# Editing a minibinder against deoxyribose-phosphate aldolase

The starting design is an 89-residue minibinder that lays its second helix against deoxyribose-phosphate aldolase from Bacillota. All structures and binding effects here are computed rather than measured.

Target sequence: MNREEFCARIDYSILWQNRTRDSIEKRSREVLDYGFACLCCYPTDVAFAKKVIGDKARISGVIGFPFGFETTETKVHEALAAIDQGADEIDMVMNIARFKDGDDDYVLDELKQVVQAAKNRKKDCMVKVIIETPHLKSRKELEKACGLVIESGADFVKNATGFAAGYDGTGKADYQDNSAETYENTGIDNVKAMSEIVDGRINIKSSGAPQNLKECLYYVKELGVSRIGNDNIIEWLDEAGENFWKTK

Starting design: MSKKLIEEAVEKIREAIKKAESSLLAYILRALLVAISELKFEPKAENPEEYIDNLINDPEAQAFQKRNFIINDDMIDEEMKKRIREQVR

Folding the sequences together gives this model.
């Protein structure tokens, strides 16, 4: 895999509260300069990002982000607003509380409503559903969450927001700490488990997990991850040099 | 196939990205660059435009884009293929 190929799989994010239009513009231009797949941003930033990016790359709006606790109607409205402002994709957060209640009908219905609304408004809209794996305490919960996302008609299951409480933001939140029976002594991470469970039935986006380019390449090449979400990737790309890509 | 012809085709795709008229078109064009490299795509072609046309119609390249970029049949239909041909001229 060469650098250009890797960059085409990157969802480049700007999701900090203290962002400014200057920083949004800078990151929008970096999407174009590096050939990233999209800019991932908040709905209120989409129109401005669209002015900078135009039609030369995609924009993903985050929906119900990061907590997923908005009502279904609010998530649908936010998704449609983001699309109307120029978003080409959305990253929505599953209702984690209702999932923990075991209210599968609520979760699935919400996912279907958002997916259907988004794709009706924009036919080629890609919908990514964040299941917030740091809060999933077992392989059985991960299996159920992935299954609901697949049934909803979404295009991706995505592991994490990067904002989970008690989660260090590394994507190393493995099920060892959350499920002794599943992951305690294996060193397995949530994205590897997702890859095994999904088994190619849906695409995977990983955010917050990889800590370097080598891990990113492992996720793409070995785990079949389709998109990597990252806000620090340029630092790694600039440091890597050409010799890194010659062996990959 | 000459490396020069493939390099010319790659440059035409890169220039088309810079002038793309839709974000889906730009995304598909980037996915084609990846397909060229990963598949080592070398069908016989006499010019870069023919090379690119062979690429967009190749079953292996189409399967690659679907698996790796979620570019399904709805997204790269005959109208989109026509737009790609126009953009790379």
């Amino acid at each position: 895999m060469n650098r250009e190929e890797f960059c085409a799989r990157i969802d480049y994010s700007i999701l900090w509260q203290n962002r400014t239009r200057d920083s949004i513009e800078k990151r929008s231009r970096e999407v174009l300069d590096y050939g990233f797949a999209c800019l991932c941003c908040y709905p209120t930033d989409v129109a401005f990002a669209k002015k900078v990016i135009g039609d030369k790359a995609r924009i993903s709006g985050v929906i119900g982000f990061p907590f997923g606790f908005e009502t279904t109607e609010t998530k649908v409205h936010e998704a449609l607003a983001a699309i109307d402002q120029g978003a080409d994709e959305i990253d929505m957060v599953m209702n984690i509380a209702r999932f923990k209640d075991g209210d599968d009908d609520y979760v699935l219905d919400e996912l279907k409503q958002v997916v259907q609304a988004a794709k009706n408004r924009k036919k080629d809209c890609m919908v990514k559903v964040i299941i917030e794996t740091p809060h999933l305490k077992s392989r059985k919960e991960l299996e159920k969450a992935c299954g609901l996302v697949i049934e909803s008609g979404a295009d991706f299951v995505k592991n994490a927001t990067g904002f989970a409480a008690g989660y260090d933001g590394t994507g190393k939140a493995d099920y060892q700490d959350n499920s002794a029976e599943t992951y305690e002594n294996t060193g397995i991470d949530n994205v590897k488990a997702m890859s095994e469970i999904v088994d190619g039935r849906i695409n995977i986006k990983s955010s917050g997990a990889p800590q370097n380019l080598k891990e990113c390449l492992y996720y793409v090449k070995e785990l079949g991850v389709s998109r990597i979400g990252n806000d620090n990737i340029i630092e790694w790309l600039d440091e890597a040099g050409e010799n890194f890509w010659k062996t990959k | 196939m000459s490396k020069k012809l493939i390099e010319e085709a790659v440059e035409k795709i890169r220039e088309a990205i810079k002038k793309a008229e839709s974000s889906l078109l730009a995304y598909i064009l980037r996915a084609l660059l990846v397909a060229i490299s990963e598949l080592k795509f070398e069908p016989k072609a006499e010019n870069p435009e023919e090379y690119i046309d062979n690429l967009i119609n190749d079953p292996e390249a189409q399967a690659f884009q679907k698996r790796n970029f979620i570019i399904n049949d709805d997204m790269i239909d005959e109208e989109m293929k026509k737009r790609i041909r126009e953009q790379v001229r």

On binder helix 2, Tyr27 rests against target Arg58, Met126 and Arg227, while Ser23 hydrogen-bonds to target Asp88 and Arg30 to the backbone of target Lys56. Helix 1 adds a salt bridge from Arg14 to target Glu4. Helix 4 and the following loop reach target Arg9, Phe156 and Asn203.

Each trial edits the template, meaning the best design so far, and is compared with it.

## Helix 2 and the flanking loops

Binder Leu24, on helix 2, lies against target Asp124. True or false: changing leucine 24 to aspartate would cost some binding?

Prediction: True, binding is lost. No reliable pose emerges, but two neighboring carboxylates would probably repel.

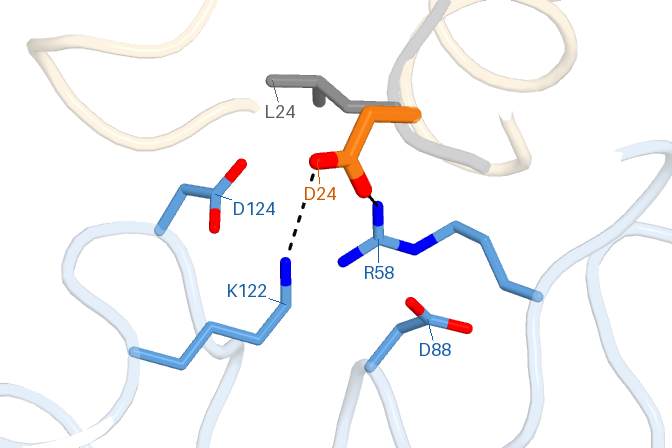
Leucine 24 to aspartate near target Arg58, Asp88, Lys122 and Asp124, with the old side chain gray, the new one orange and the target's residues blue. Each close-up shows one of several predicted models, with close polar atoms joined by dashes; the discussion ignores those that don't recur across predictions.

Binder loop residues Ala20 and Glu21 graze target Asp55. Should I prioritize alanine 20 to asparagine with glutamate 21 to arginine?

Prediction: No, binding falls. A positive charge near Asp55 looks attractive, but the binder's placement becomes uncertain and neither edit can be blamed alone.

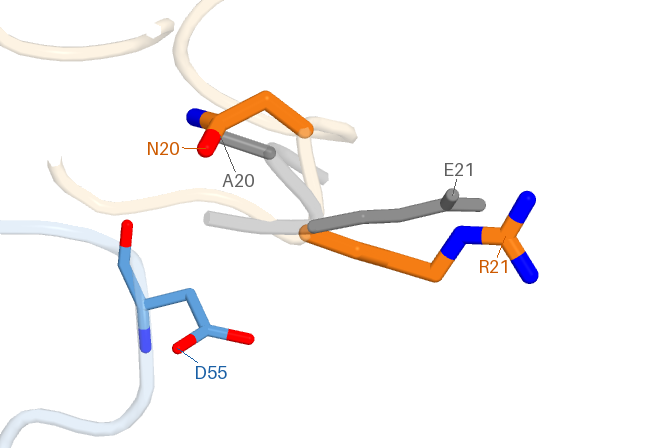
Glutamate 21 to arginine and alanine 20 to asparagine, beside target Asp55.

Does glutamate 21 to isoleucine alone, at that light contact with target Asp55, damage binding?

Prediction: It does; binding suffers. The pose is unresolved, though a branched hydrophobic side chain may suit this loop poorly.

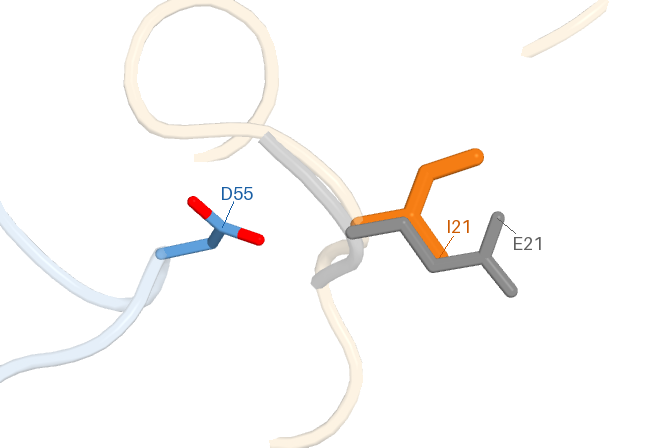
Glutamate 21 to isoleucine, beside target Asp55.

Binder Ser37 on helix 2 brushes target Asn2 and Glu5, and Phe69 on helix 4 leans on target Arg9. True or false: serine 37 to aspartate with phenylalanine 69 to methionine would weaken binding?

Prediction: True, binding weakens, with no dependable pose. Added negative charge near Glu5 or the loss of an aromatic face against Arg9 could be responsible.

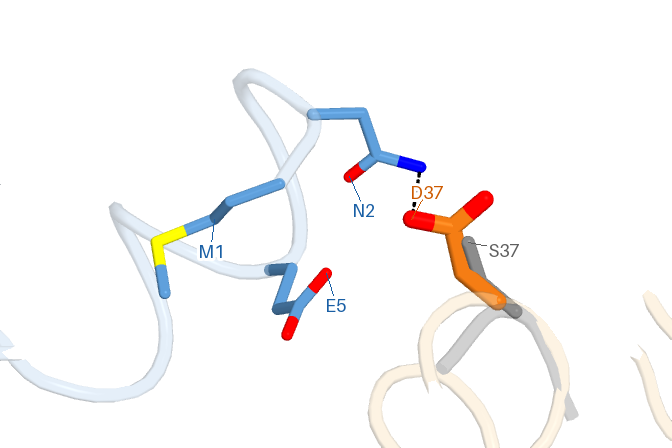
Serine 37 to aspartate, near target Met1, Asn2 and Glu5.

Binder Ala26, on helix 2, sits against target Lys56. Is alanine 26 to tyrosine worth prioritizing?

Prediction: No, binding falls. The binder cannot be placed with confidence, perhaps because the ring needs more room than this site offers.

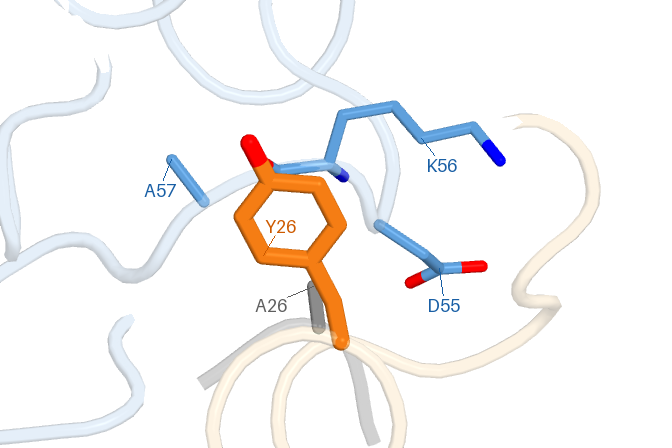
Alanine 26 to tyrosine, near target Asp55, Lys56 and Ala57.

Binder Asp74, in the loop after helix 4, touches target Lys123. Does aspartate 74 to glutamine harm binding?

Prediction: It does; binding suffers. The new contacts are uncertain, but removing a negative charge near lysine is a plausible cause.

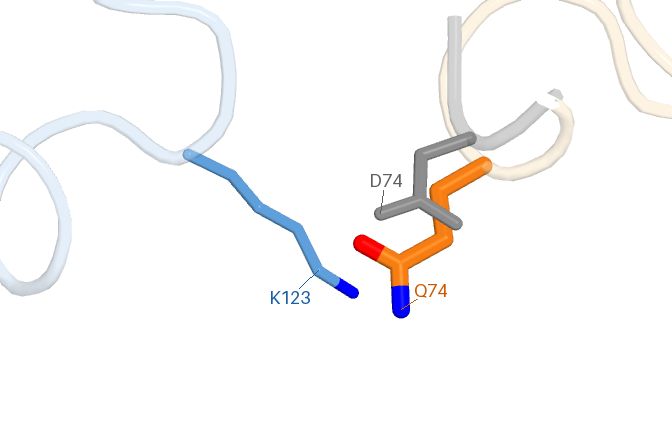
Aspartate 74 to glutamine, beside target Lys123.

Binder Ile17 on helix 1 just reaches target Lys56, as Glu21 does target Asp55. True or false: isoleucine 17 to valine with glutamate 21 to aspartate would cost binding?

Prediction: True, binding is lost and the pose is in doubt. Each side chain loses only one carbon, and their faint original contacts do not explain the result.

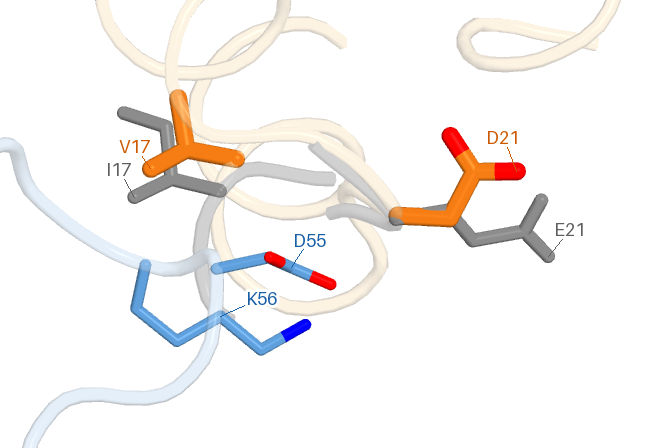
Glutamate 21 to aspartate and isoleucine 17 to valine, near target Asp55 and Lys56.

Binder Leu33, on helix 2, skims target Glu4. Should I prioritize leucine 33 to phenylalanine?

Prediction: No particular reason; binding is about the same, so the template stays. The ring settles against target Glu4 and Glu5, while binder Asp74 loses its contact with target Lys123, possibly offsetting that gain.

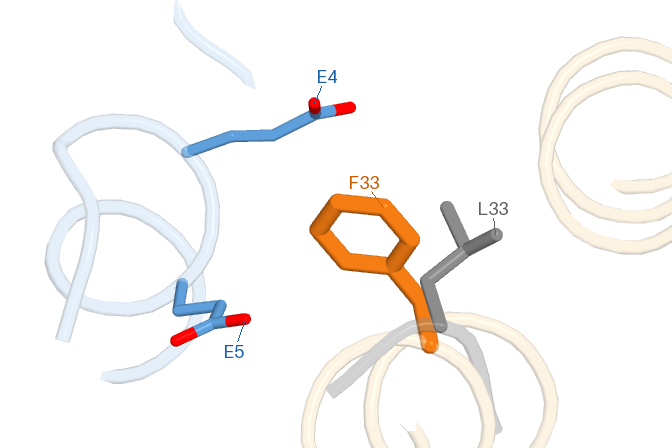
Leucine 33 to phenylalanine, beside target Glu4 and Glu5.

Back at the loop contact with target Lys123, does changing the binder's aspartate 74 to arginine damage binding?

Prediction: It does; binding drops, without a trustworthy pose. Neutral and positive replacements both fare worse, suggesting that the negative charge is useful here.

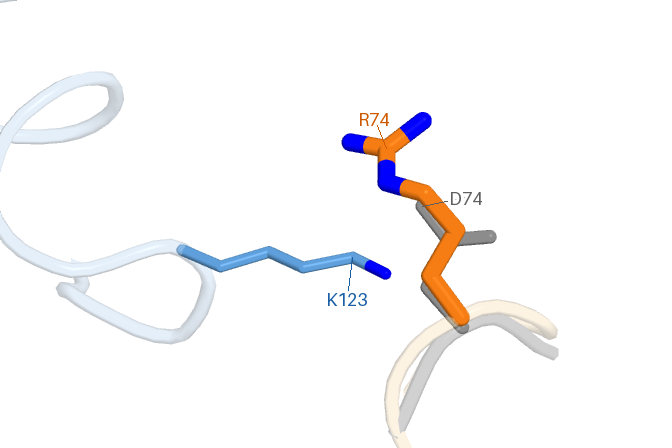
Aspartate 74 to arginine, beside target Lys123.

## Helices 1 and 3, at and behind the rim

Binder Val10, on helix 1, has no lasting contact with the target. True or false: valine 10 to lysine would cost binding?

Prediction: False; the design gains binding and becomes the template. Lys10 makes no steady target contact either, so contacts do not explain the gain. Lysine favors helices more than valine does and might stabilize this one.

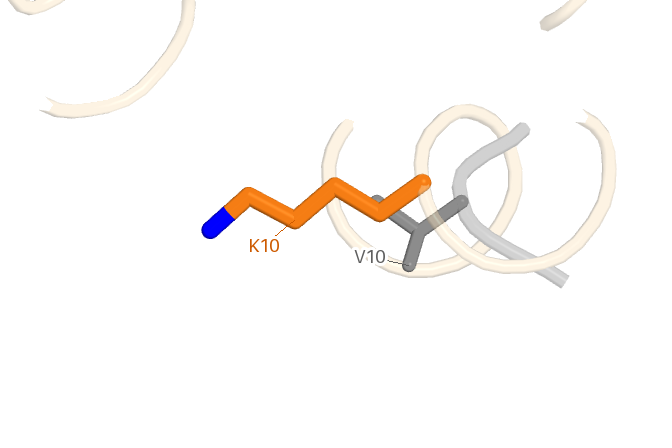
Valine 10 to lysine, with no target residue close enough to draw.

Binder Lys18 on helix 1 grazes target Lys56, and Glu21 grazes target Asp55. Should I prioritize lysine 18 to threonine with glutamate 21 to leucine?

Prediction: No, binding falls sharply, and no convincing pose remains. Threonine may weaken the helix, though its share is unknown. Every design replacing Glu21 fares worse, hinting that the loop prefers glutamate.

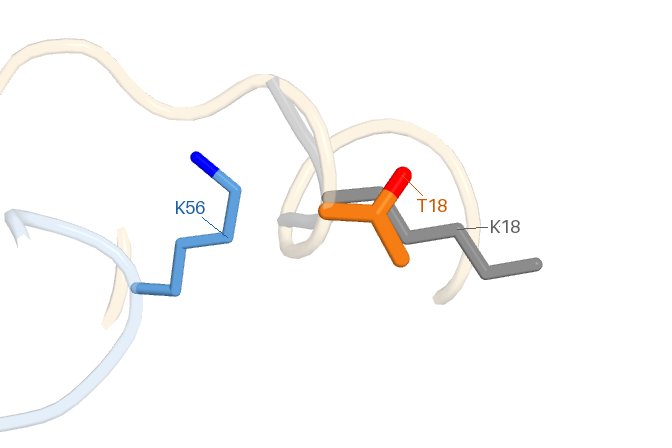
Lysine 18 to threonine, beside target Lys56.

Binder Tyr51, on helix 3, does not consistently touch the target. Does tyrosine 51 to valine damage binding?

Prediction: It does; binding suffers. Valine also lacks a steady contact, so the cause is probably indirect, perhaps poorer packing within the binder.

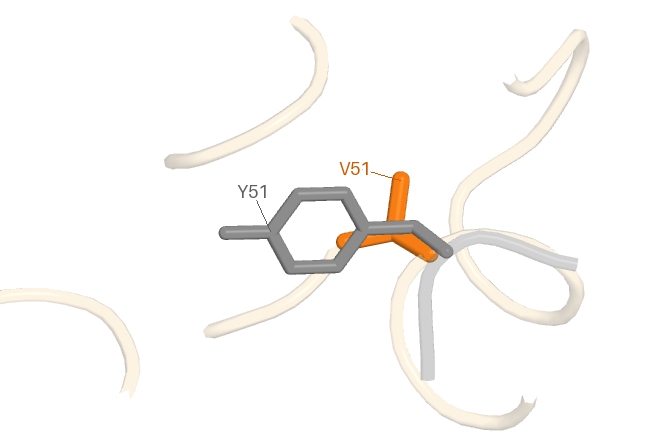
Tyrosine 51 to valine, with no target residue in drawing range.

## Helix 4, its loop and helix 1

Binder Ile17 lightly touches target Lys56, and in the template, loop residue Ile70 lies against target Asp155, Phe156 and Asn203. True or false: isoleucine 17 to valine with isoleucine 70 to alanine would cost binding?

Prediction: False; binding rises greatly, and both edits join Lys10 in the template. Val17 still grazes Lys56, while Ala70 keeps Phe156 and Asn203 but leaves Asp155. The backbones of binder Lys66 and Arg67 gain hydrogen bonds to target Asn203, and binder Tyr27 now reaches target Ala37. The smaller residue at 70 may let helix 4 settle closer, although neither edit is tested alone.

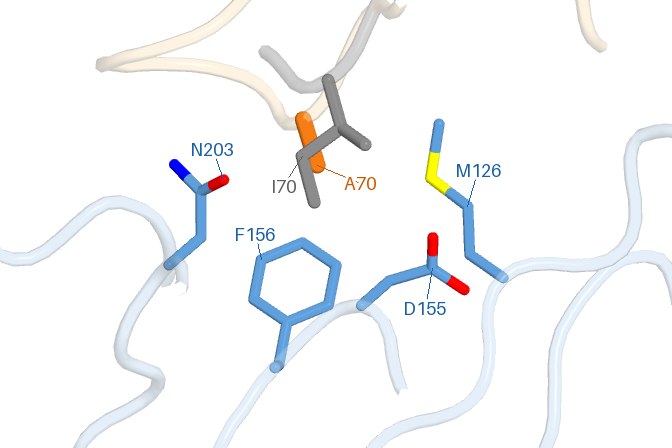
Isoleucine 70 to alanine, near target Met126, Asp155, Phe156 and Asn203.

Binder Lys66, on helix 4, makes a backbone hydrogen bond to target Asn203. Should I prioritize lysine 66 to arginine?

Prediction: No particular reason; binding is essentially unchanged, and the template keeps lysine. Arginine preserves the bond, as expected for a contact made through the backbone.

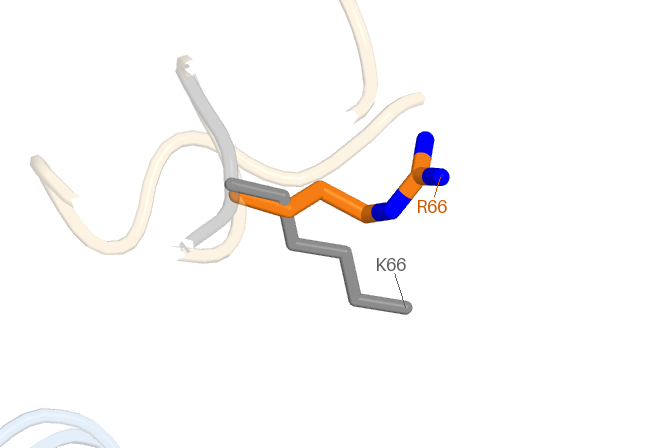
Lysine 66 to arginine, with no target residue near enough to draw.

Binder Ala63, also on helix 4, makes no regular target contact. Does alanine 63 to glutamate harm binding?

Prediction: It doesn't; binding is stable, though the edit is not carried forward. Glutamate finds no steady partner on the target, which probably explains the tolerance.

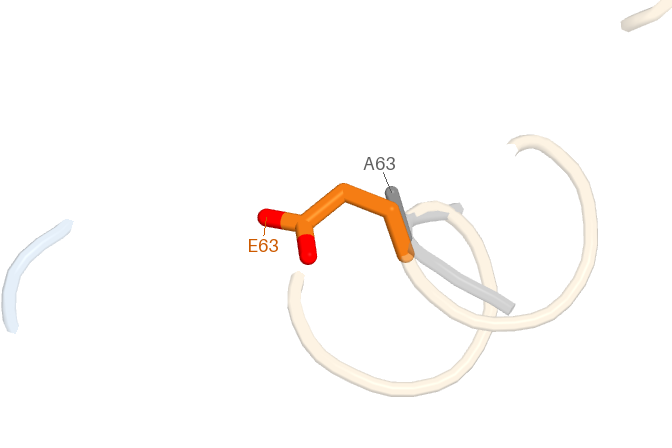
Alanine 63 to glutamate, with no target residue in drawing range.

Binder Glu7, on helix 1, has no persistent target contact. True or false: glutamate 7 to lysine would cost binding?

Prediction: False; binding is retained at about the same level, and the template stays. Lys7 likewise holds no contact. This suggests that simply adding positive charge to helix 1 does not account for the gain at position 10.

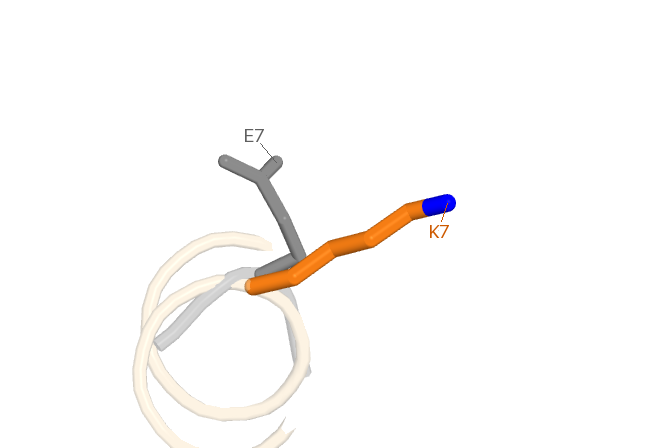
Glutamate 7 to lysine, with no target residue close enough to draw.

## Around target Lys56 and Arg58

Binder Lys18 brushes target Lys56, and Leu24 rests on target Asp124. Should I prioritize lysine 18 to tryptophan with leucine 24 to glutamine?

Prediction: No, binding falls. Trp18 only skims target Leu32 and Lys56, Gln24 stays against Asp124, and binder Ser23 loses a hydrogen bond to target Arg58. Either edit could be unsettling the start of helix 2.

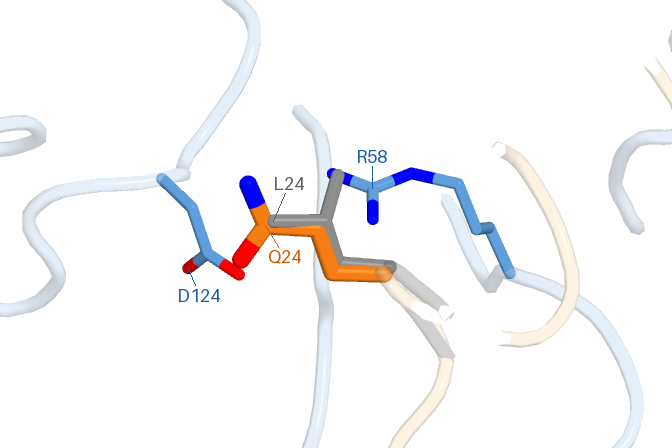
Leucine 24 to glutamine, near target Arg58 and Asp124.

Binder Ala26 touches target Lys56, while Tyr27 nestles among target Ala37, Arg58, Met126 and Arg227, hydrogen-bonding to Arg227. Does alanine 26 to glutamine with tyrosine 27 to glutamate damage binding?

Prediction: It does; binding suffers heavily. Gln26 still touches Lys56. Glu27 keeps Arg58 and forms a salt bridge with Arg227, but loses Ala37 and Met126. A charge pair probably cannot replace the ring's broad packing, though extra bulk at 26 may contribute.

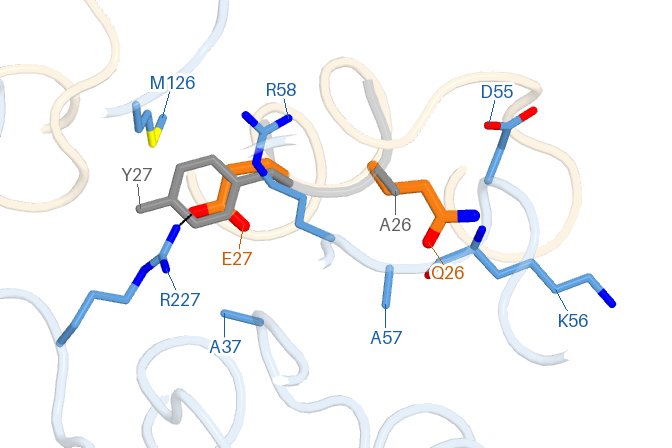
Tyrosine 27 to glutamate and alanine 26 to glutamine, near target Ala37, Lys56, Arg58, Met126 and Arg227.

## The whole interface

The best design carries valine 10 to lysine, isoleucine 17 to valine and isoleucine 70 to alanine, and is predicted to bind far better than the start.

Final design: MSKKLIEEAKEKIREAVKKAESSLLAYILRALLVAISELKFEPKAENPEEYIDNLINDPEAQAFQKRNFAINDDMIDEEMKKRIREQVR

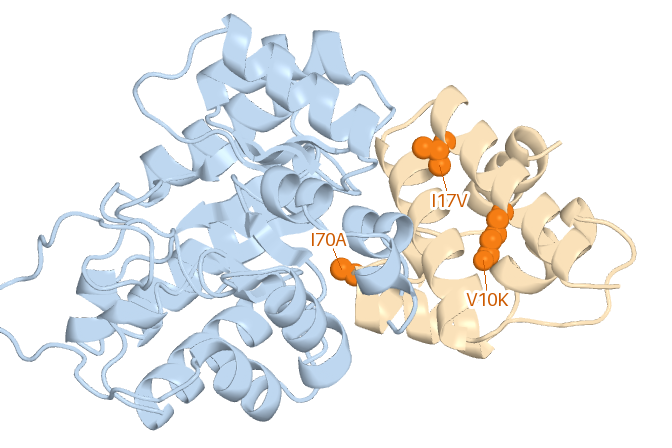
The final complex, with the target pale blue, the binder pale orange and the side chains that differ from the start as orange spheres.

The predictions favor a binder centered on helix 2, with an aromatic Tyr27 among target Ala37, Arg58, Met126 and Arg227, a small residue at 26 and leucine at 24. Binder Arg14, Ser23, Arg30 and Ser37 supply polar contacts around it, though none is tested individually.

At the second patch, the favored design has a small Ala70 against target Phe156 and Asn203, together with Val17 on helix 1. The backbones of binder residues 66 and 67 hydrogen-bond to Asn203, while binder Asn68 and Phe69 meet target Arg9. Outside the main contacts, the predictions prefer Lys10, Glu21, Tyr51 and Asp74 in the binder.

They argue against bulk at binder position 26, an acid facing target Asp124 and removing the negative charge at 74. Less certainly, since other edits accompany these changes, they also discourage replacing Lys18, placing aspartate at 37 or trading the Tyr27 ring for a salt bridge.